# Mutations in a minibinder directed at a Treponema pedis DUF6973 protein

The target is a DUF6973 domain-containing protein from Treponema pedis, and the sequence shown may be just one domain of it. Its site is largely helical, with adjoining strands and loops, and mixes charged and hydrophobic side chains.

Target sequence: MKRDEGSERGAFRHALWQSIIASKDGFSVATDIGNGHDKDILKMNKPPYADLESADAFAEQLNNIIGRGIGLDNTNASPSELAKMVLDEFHTNGLFTVTKNEDGSYGAQYTRLSKEEYDYAIGILNKLNEKGLINK

Starting 80-residue minibinder: MRRSEIARRLLREFREVPGEPPLELLEEAVDLARDAAVLYKPVRILLREAVREYAETGDLKQAIITFLERAIVALEELGD

The predicted pose of the binder on its target:
């Protein structure tokens, strides 16, 4: 699996992006954003897929749905707060990443962040929030 | 029209189609699911469950049928 396609980082980015839009712009904008994108999954062949790119596109749509829900539940949360909530969801329940089946086809599955991965990501988030750790 | 009434119509149509549902019918179900999920947290939960079912089984028709069955109950309880 290539680093970014179907990856945990890709899953996080898509869930976070959607959570920010839904949290900030609310009910009407979340509906408008969904009009074209939610239907893209219907035009895709059903899983499993022959190639990684197709499975990644499928996983991205699933993670968009999860992220949008987090954002709708947390109106006007800061991007930093939403990032933490997405990481909590990823660690606790999972997001979708691409997996390769025994027959060589690709699908999507729930994948949880390990505690090590979660702690590392939380550490990065905390550093970004502090900003001023650099002394003159 | 209430979203529960739309869902009941869609459920009948999905059950009556003998094979793959036509794209227009699939799109109507997605429109209902999205609109209801934006309004109601219980429906957002049901949508996530349907998405998981589809990812695991590859059976979009059945995932939609299961979603509609549950969404009708939830929407009627919400007064929609």
């Amino acid at each position: 699996m290539k680093r970014d396609e179907g990856s945990e980082r890709g899953a996080f980015r898509h869930a976070l992006w959607q959570s920010i839009i839904a949290s900030k712009d609310g009910f009407s904008v979340a509906t408008d954003i969904g009009n074209g994108h939610d239907k893209d999954i219907l035009k895709m062949n059903k899983p499993p897929y022959a190639d990684l790119e197709s499975a990644d596109a499928f996983a991205e749509q699933l993670n968009n749905i999860i992220g949008r829900g987090i954002g709708l539940d947390n109106t006007n949360a800061s991007p930093s707060e939403l990032a933490k909530m997405v990481l909590d969801e990823f660690h606790t329940n999972g997001l979708f990443t691409v997996t390769k089946n025994e027959d060589g086809s690709y699908g999507a599955q729930y994948t949880r962040l390990s505690k090590e991965e979660y702690d590392y990501a939380i550490g990065i988030l905390n550093k970004l929030n502090e900003k001023g750790l650099i002394n003159k | 029209m209430r979203r529960s009434e739309i869902a009941r119509r869609l459920l009948r149509e999905f059950r009556e189609v003998p094979g793959e549902p036509p794209l227009e019918l699939l799109e109507e179900a997605v429109d209902l699911a999205r609109d209801a999920a934006v309004l109601y947290k219980p429906v957002r939960i049901l949508l996530r469950e349907a998405v998981r079912e589809y990812a695991e089984t590859g059976d979009l028709k059945q995932a939609i049928i299961t979603f509609l069955e549950r969404a009708i109950v939830a929407l009627e309880e919400l007064g929609d």

Binder helix 2 lies against target Asp38, Lys39 and Leu42, while helix 3 covers target Phe58, Leu62, Phe96 and Tyr110. All structures and outcomes here are computed, and none is measured. Each trial mutates the incumbent, the best design so far, and is compared with it.

## Helix 2 and its surroundings

Trial 1. Introducing glutamate in place of Arg34 should make binding no different. The arginine touches target Gly34 and hydrogen-bonds to Asn35, whereas the glutamate rests against target Asp38 despite their like charges. The hydrogen bond appears dispensable, but the starting design remains the incumbent.

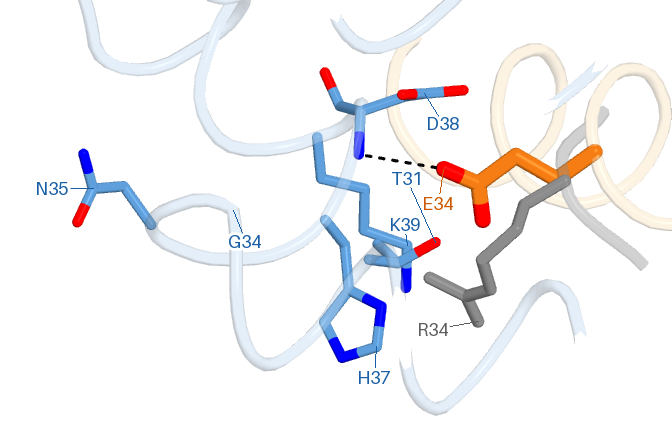
Glutamate in place of binder Arg34 near target Gly34, Asn35 and Asp38, with the old side chain gray, the new one orange and target residues blue. Throughout, dashed lines are the polar contacts of just the one model drawn; only those that persist from model to model count as bonds in the text.

Trial 2. The variant with aspartate in place of Glu27 and glycine in place of Arg34 shows a large loss in predicted affinity. The original residues meet target Lys39 and Gly34/Asn35, respectively, but the variant cannot be placed reliably. Glycine may destabilize helix 2, although neither mutation is tested alone.

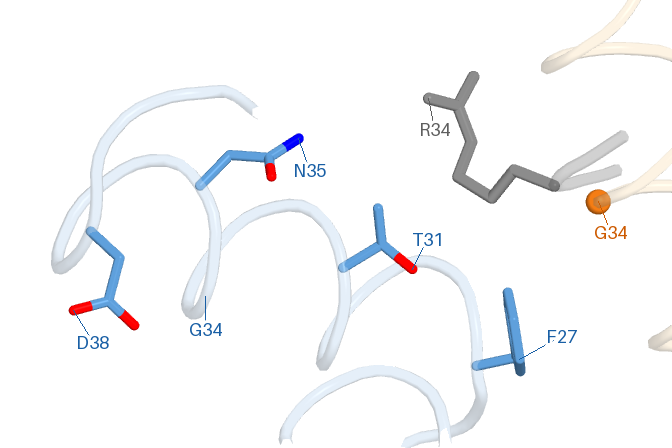
Glycine in place of binder Arg34, with target Gly34, Asn35 and Asp38.

Trial 3. Aspartate in place of Glu5, with arginine in place of Leu23, is predicted to disfavor binding. Binder Glu5, on helix 1, has no persistent target contact, and Leu23 only grazes target Leu42. The variant's binding mode is uncertain, so contacts cannot explain the loss.

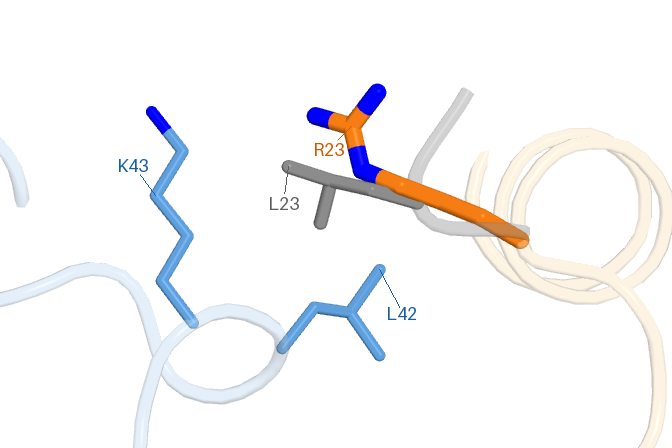
Arginine in place of binder Leu23, with target Leu42 and Lys43.

Trial 4. Introducing alanine in place of Leu39 should leave binding about the same. Neither side chain engages the target consistently from this helix 2 position. Binder Arg34 picks up contact with target Phe27 without evident benefit, and the mutation is not kept.

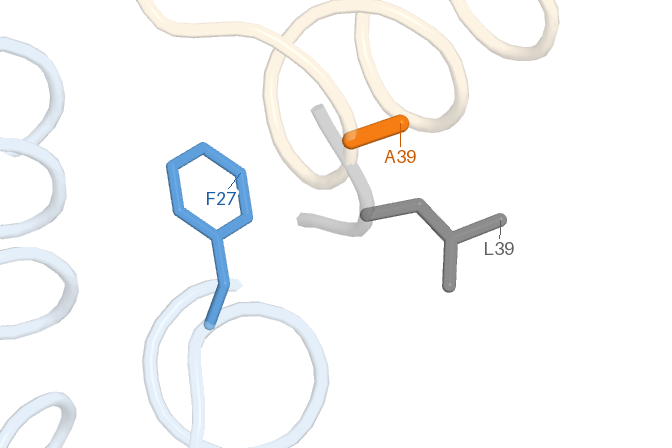
Alanine in place of binder Leu39, with target Phe27.

## Helix 3 and the adjoining face of helix 2

Trial 5. The variant with arginine in place of Leu23 and leucine in place of Val51 gains predicted affinity and becomes the incumbent. Binder Arg23 packs against target Leu42, which leucine only grazed, and hydrogen-bonds to its backbone. On helix 3, Leu51 keeps valine's contact with target Leu62 and exchanges Phe96 for Ile65. Elsewhere, binder Arg34 reaches target Phe27, and binder Glu20 loses its salt bridge to target Lys46. The longer leucine may fill the hydrophobic patch better, but the gain belongs to the pair.

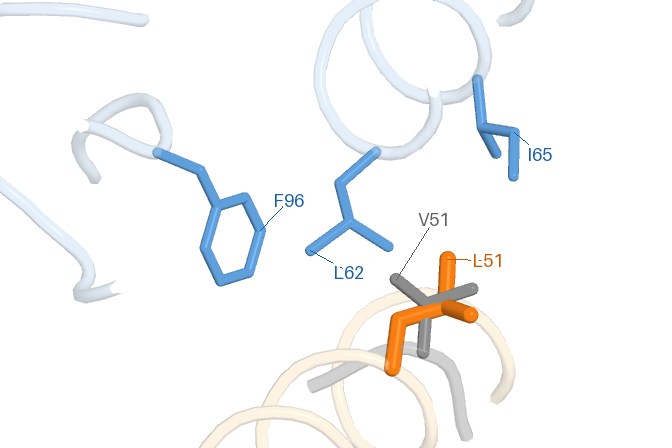
Leucine in place of binder Val51, with target Leu62, Ile65 and Phe96.

Trial 6. Lysine in place of Leu47, on helix 3, is predicted to favor binding. The leucine scarcely reaches target Ile65, whereas the lysine forms a salt bridge with target Asp38, probably putting an underused position to work. Binder Glu27 and Val30 also gain packing against target Lys39, and binder Asp31 gains a salt bridge to it. Binder Arg34 leaves target Phe27, and binder Arg48 loses a hydrogen bond to the target Gly94 backbone. Lys47 is carried forward.

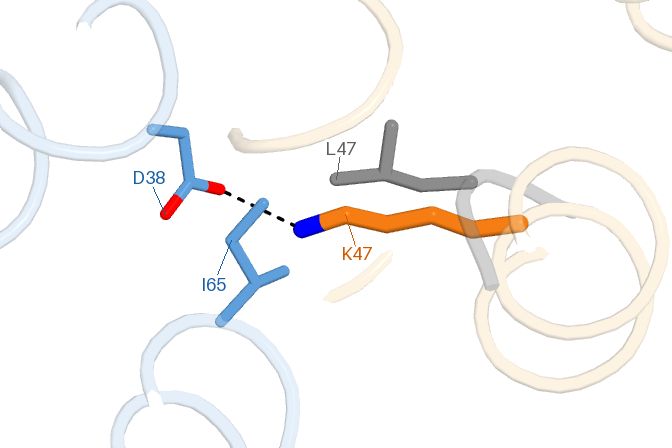
Lysine in place of binder Leu47, with target Asp38 and Ile65.

## The arginines of helix 2

Trial 7. Introducing tyrosine in place of Arg34 should make binding no different. The arginine hydrogen-bonds to the target Asn35 backbone but sits near the like charge of target Lys39. Tyrosine spreads over target Val29, Gly34, Asn35, Asp38 and Leu72. Broader packing may merely offset the lost bond, and Arg34 stays.

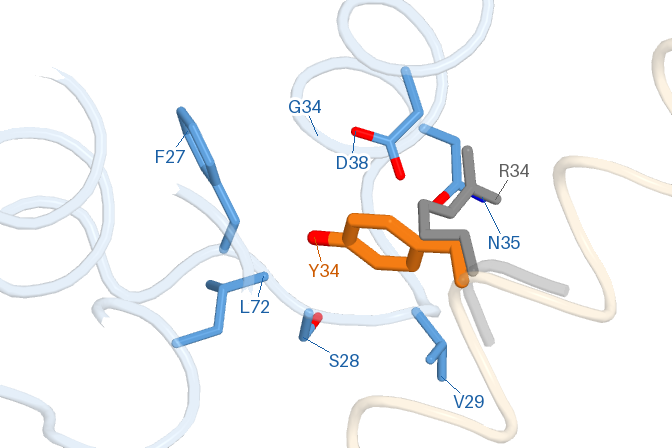
Tyrosine in place of binder Arg34, with target Val29, Gly34, Asn35, Asp38 and Leu72.

Trial 8. The variant with lysine in place of Arg23 shows essentially no change in predicted affinity. Lysine gives up the contact with target Leu42, while binder Asp31 gains one with target Asn35. Packing from position 23 thus seems inessential, though the incumbent keeps its arginine.

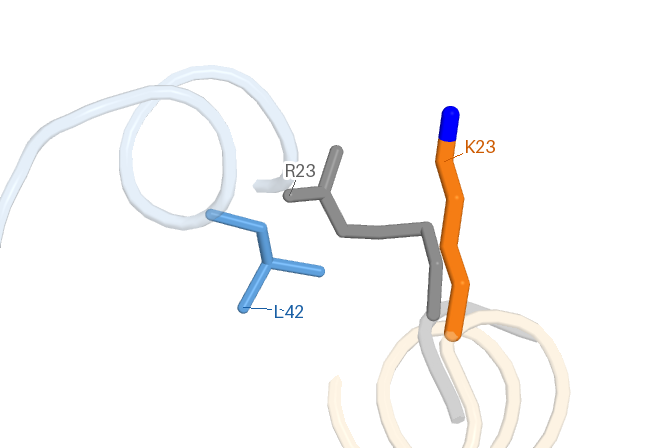
Lysine in place of binder Arg23, with target Leu42.

Trial 9. Asparagine in place of Arg34 is predicted to disfavor binding. Where arginine bonds to the target Asn35 backbone, asparagine bonds to target Asn35 and the Thr31 backbone and touches Gly34. Other contacts shift, and binder Leu51, which reaches target Phe96 in the incumbent, parts from it. Satisfying the short amide may pull the binder into a poorer position.

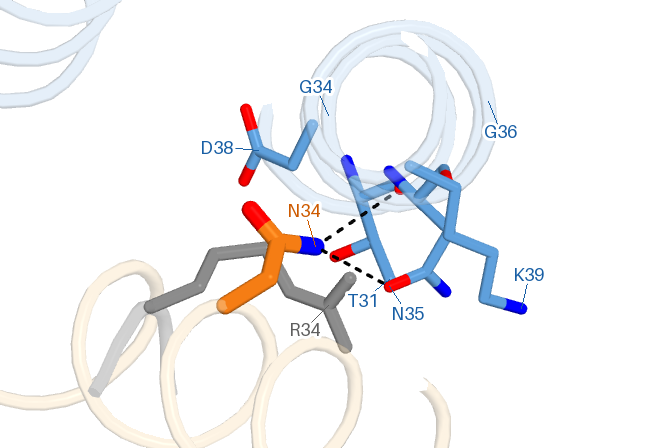
Asparagine in place of binder Arg34, with target Thr31, Gly34 and Asn35.

## The patch around target Phe96

Trial 10. Introducing tyrosine in place of Arg52 should make binding weaker. Arginine lies against target Tyr110, and tyrosine retains that contact while adding target Phe96. The contacts do not account for the loss.

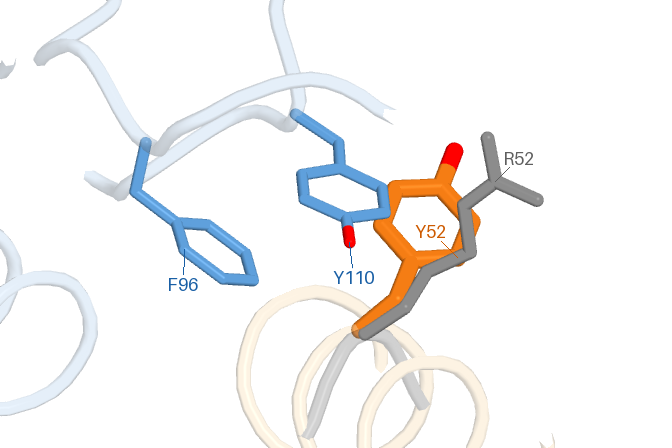
Tyrosine in place of binder Arg52, with target Phe96 and Tyr110.

Trial 11. The variant with isoleucine in place of Leu51 shows a large loss in predicted affinity. Both isomers touch target Leu62, Ile65 and Phe96, which suggests that shape matters. Isoleucine, like the original valine, branches at the beta carbon and may suit this helical position less well.

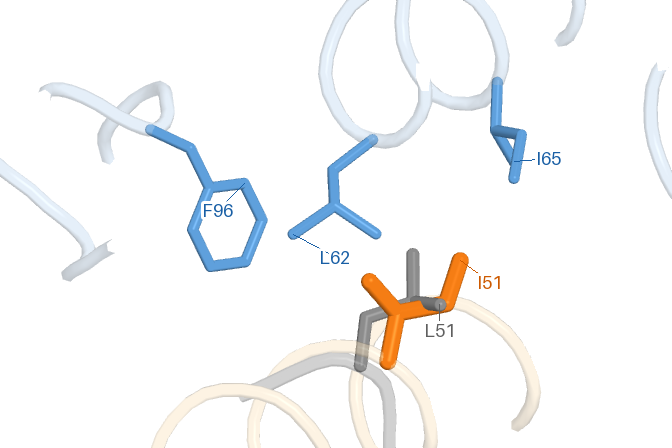
Isoleucine in place of binder Leu51, with target Leu62, Ile65 and Phe96.

## Packing from target Leu42 to Phe96

Trial 12. Isoleucine in place of Val30, with asparagine in place of Arg34, is predicted to disfavor binding strongly. Ile30 keeps valine's contacts with target Asp38, Lys39 and Leu42. Asn34 again bonds to target Thr31 and Asn35, and binder Leu51 loses target Phe96. The decline exceeds that with asparagine alone, suggesting little spare room at position 30.

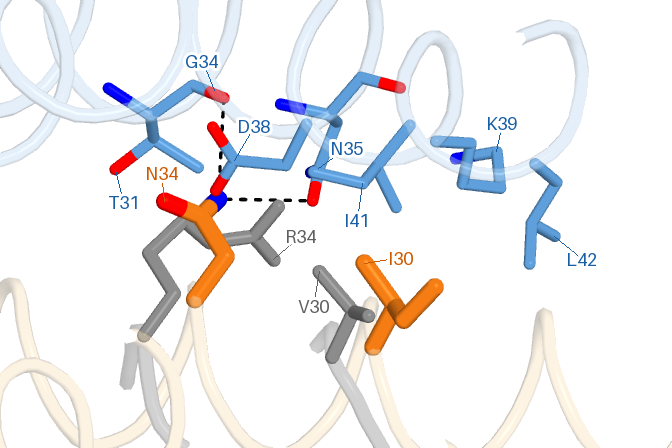
Isoleucine in place of binder Val30 and asparagine in place of Arg34, with target Thr31, Asn35, Asp38, Lys39 and Leu42.

Trial 13. Introducing tyrosine in place of Leu26 and threonine in place of Val30 should make binding much weaker. Tyr26 still meets target Leu42, but Thr30 loses it, keeping only target Asp38 and Lys39. Binder Leu51 also leaves target Phe96. Added bulk or polarity beside the target leucine could be responsible.

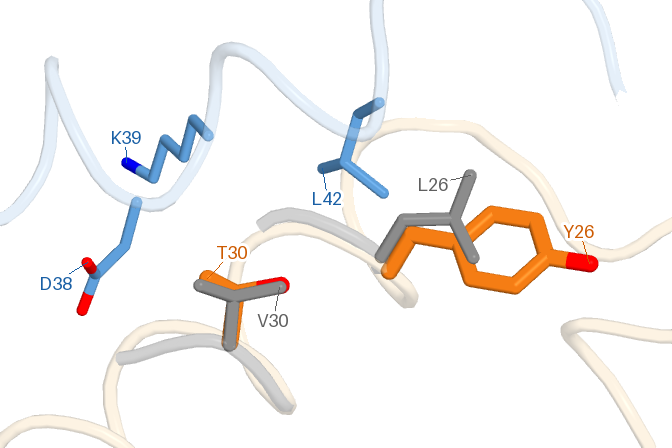
Tyrosine in place of binder Leu26 and threonine in place of Val30, with target Asp38, Lys39 and Leu42.

Trial 14. The variant with glutamine in place of Glu27 and valine in place of Ala55 shows a large loss in predicted affinity. Gln27 stays against target Lys39 but lacks the complementary charge. Val55 adds target Ala108 to alanine's contacts with Phe58 and Phe96. Binder Arg23, Val30 and Leu51 lose target Leu42, Lys39 and Phe96, respectively. Lost attraction, crowding or both may contribute.

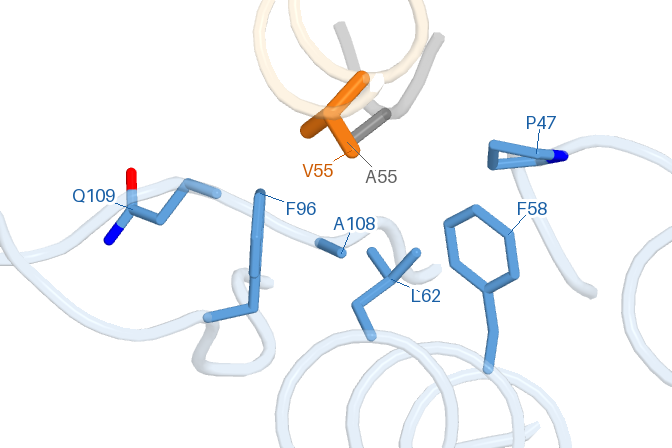
Valine in place of binder Ala55, with target Phe58, Phe96 and Ala108.

Trial 15. Isoleucine in place of Leu26 is predicted to disfavor binding strongly. Contact with target Leu42 persists, but binder Leu51 and Ala55 both lose target Phe96, while new contacts form with target Phe27, Ile66 and Gly69. Altered branching on helix 2 may shift the seating of the whole binder.

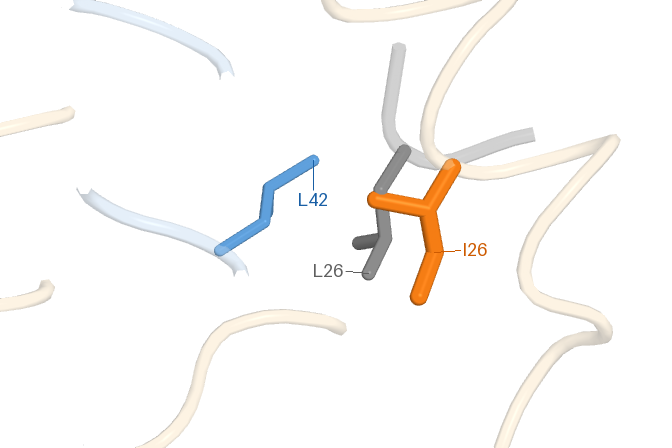
Isoleucine in place of binder Leu26, with target Leu42.

Trial 16. Introducing glutamine in place of Val30 and isoleucine in place of Leu51 should make binding much weaker. The original residues engage the target's Leu42 and Phe96 patches, respectively, and no dependable arrangement emerges for the variant. Ile51 is strongly unfavorable alone, so glutamine's share is unknown.

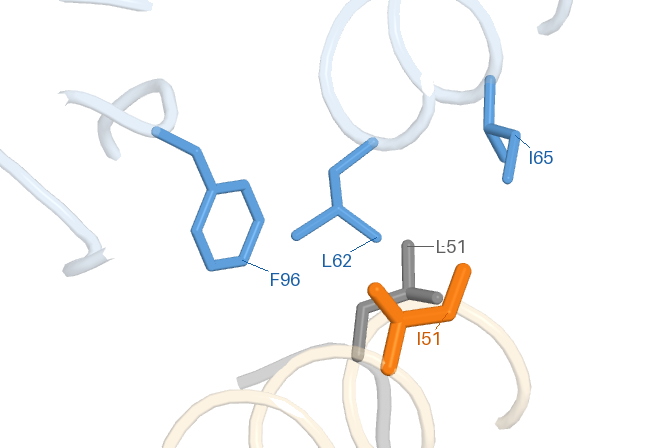
Isoleucine in place of binder Leu51, with target Leu62, Ile65 and Phe96.

## Along helix 2

Trial 17. The variant with tryptophan in place of Glu27 shows a large loss in predicted affinity. Tryptophan still touches target Lys39, but binder Arg23 and Leu51 lose target Leu42 and Phe96, respectively. A bulky neutral ring seems a poor substitute for a carboxylate beside this lysine.

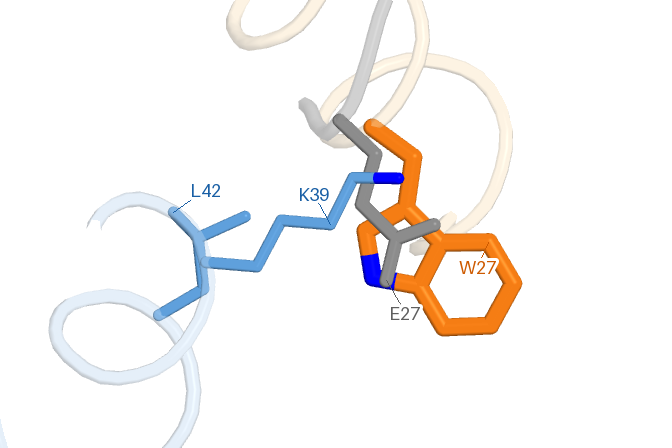
Tryptophan in place of binder Glu27, with target Lys39 and Leu42.

Trial 18. Alanine in place of Leu39 is predicted to favor binding and is kept. Neither residue holds a target contact. However, binder Arg48 gains hydrogen bonds to the backbones of target Asn93 and Gly94 and, through its own backbone, to target Tyr110. Binder Leu51 loses target Ile65, and binder Ala55 loses target Phe96. Since the same mutation is neutral in trial 4, its benefit appears indirect and dependent on the intervening mutations.

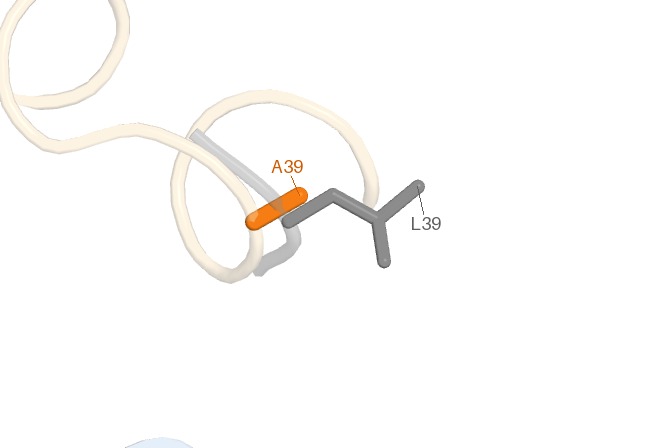
Alanine in place of binder Leu39, with no target residue near enough to be drawn.

## The whole interface

The best design is that of trial 18, carrying Arg23, Ala39, Lys47 and Leu51. It is predicted to bind far better than the starting design, with a confidently modelled interface.

Final sequence: MRRSEIARRLLREFREVPGEPPRELLEEAVDLARDAAVAYKPVRILKREALREYAETGDLKQAIITFLERAIVALEELGD

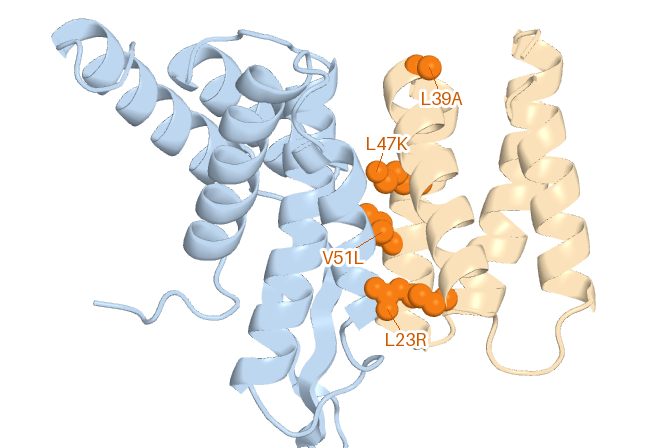
The final complex, with the target pale blue, the binder pale orange and side chains that differ from the start as orange spheres.

On binder helix 2, the predictions favor Leu26 and Val30 against target Leu42, and the acidic Glu27 and Asp31 beside target Lys39. Binder position 23 accepts arginine or lysine, and position 34 tolerates arginine, glutamate or tyrosine in the backgrounds tried. Alanine at binder position 39 helps once the other retained mutations are present.

On helix 3, they favor Lys47 paired with target Asp38, and Leu51 in the hydrophobic patch, where it finally meets target Ile66 and Phe96. Binder Arg52 against target Tyr110 is preferred to tyrosine, and the small Ala55 is retained beside target Phe58. Binder Arg44 and Arg48 form salt bridges with target Asp73 and Glu89, and binder Tyr54 covers target Lys46, Pro47 and Phe58, although these binder positions are never varied.

The predictions disfavor isoleucine at binder positions 26 and 51, tryptophan at 27 and asparagine at 34. Larger or polar residues at 30, and valine at 55, are suspect but tested only in combination. Overall, the modelled site appears to reward complementary charge and precise aliphatic shape more than additional contacts.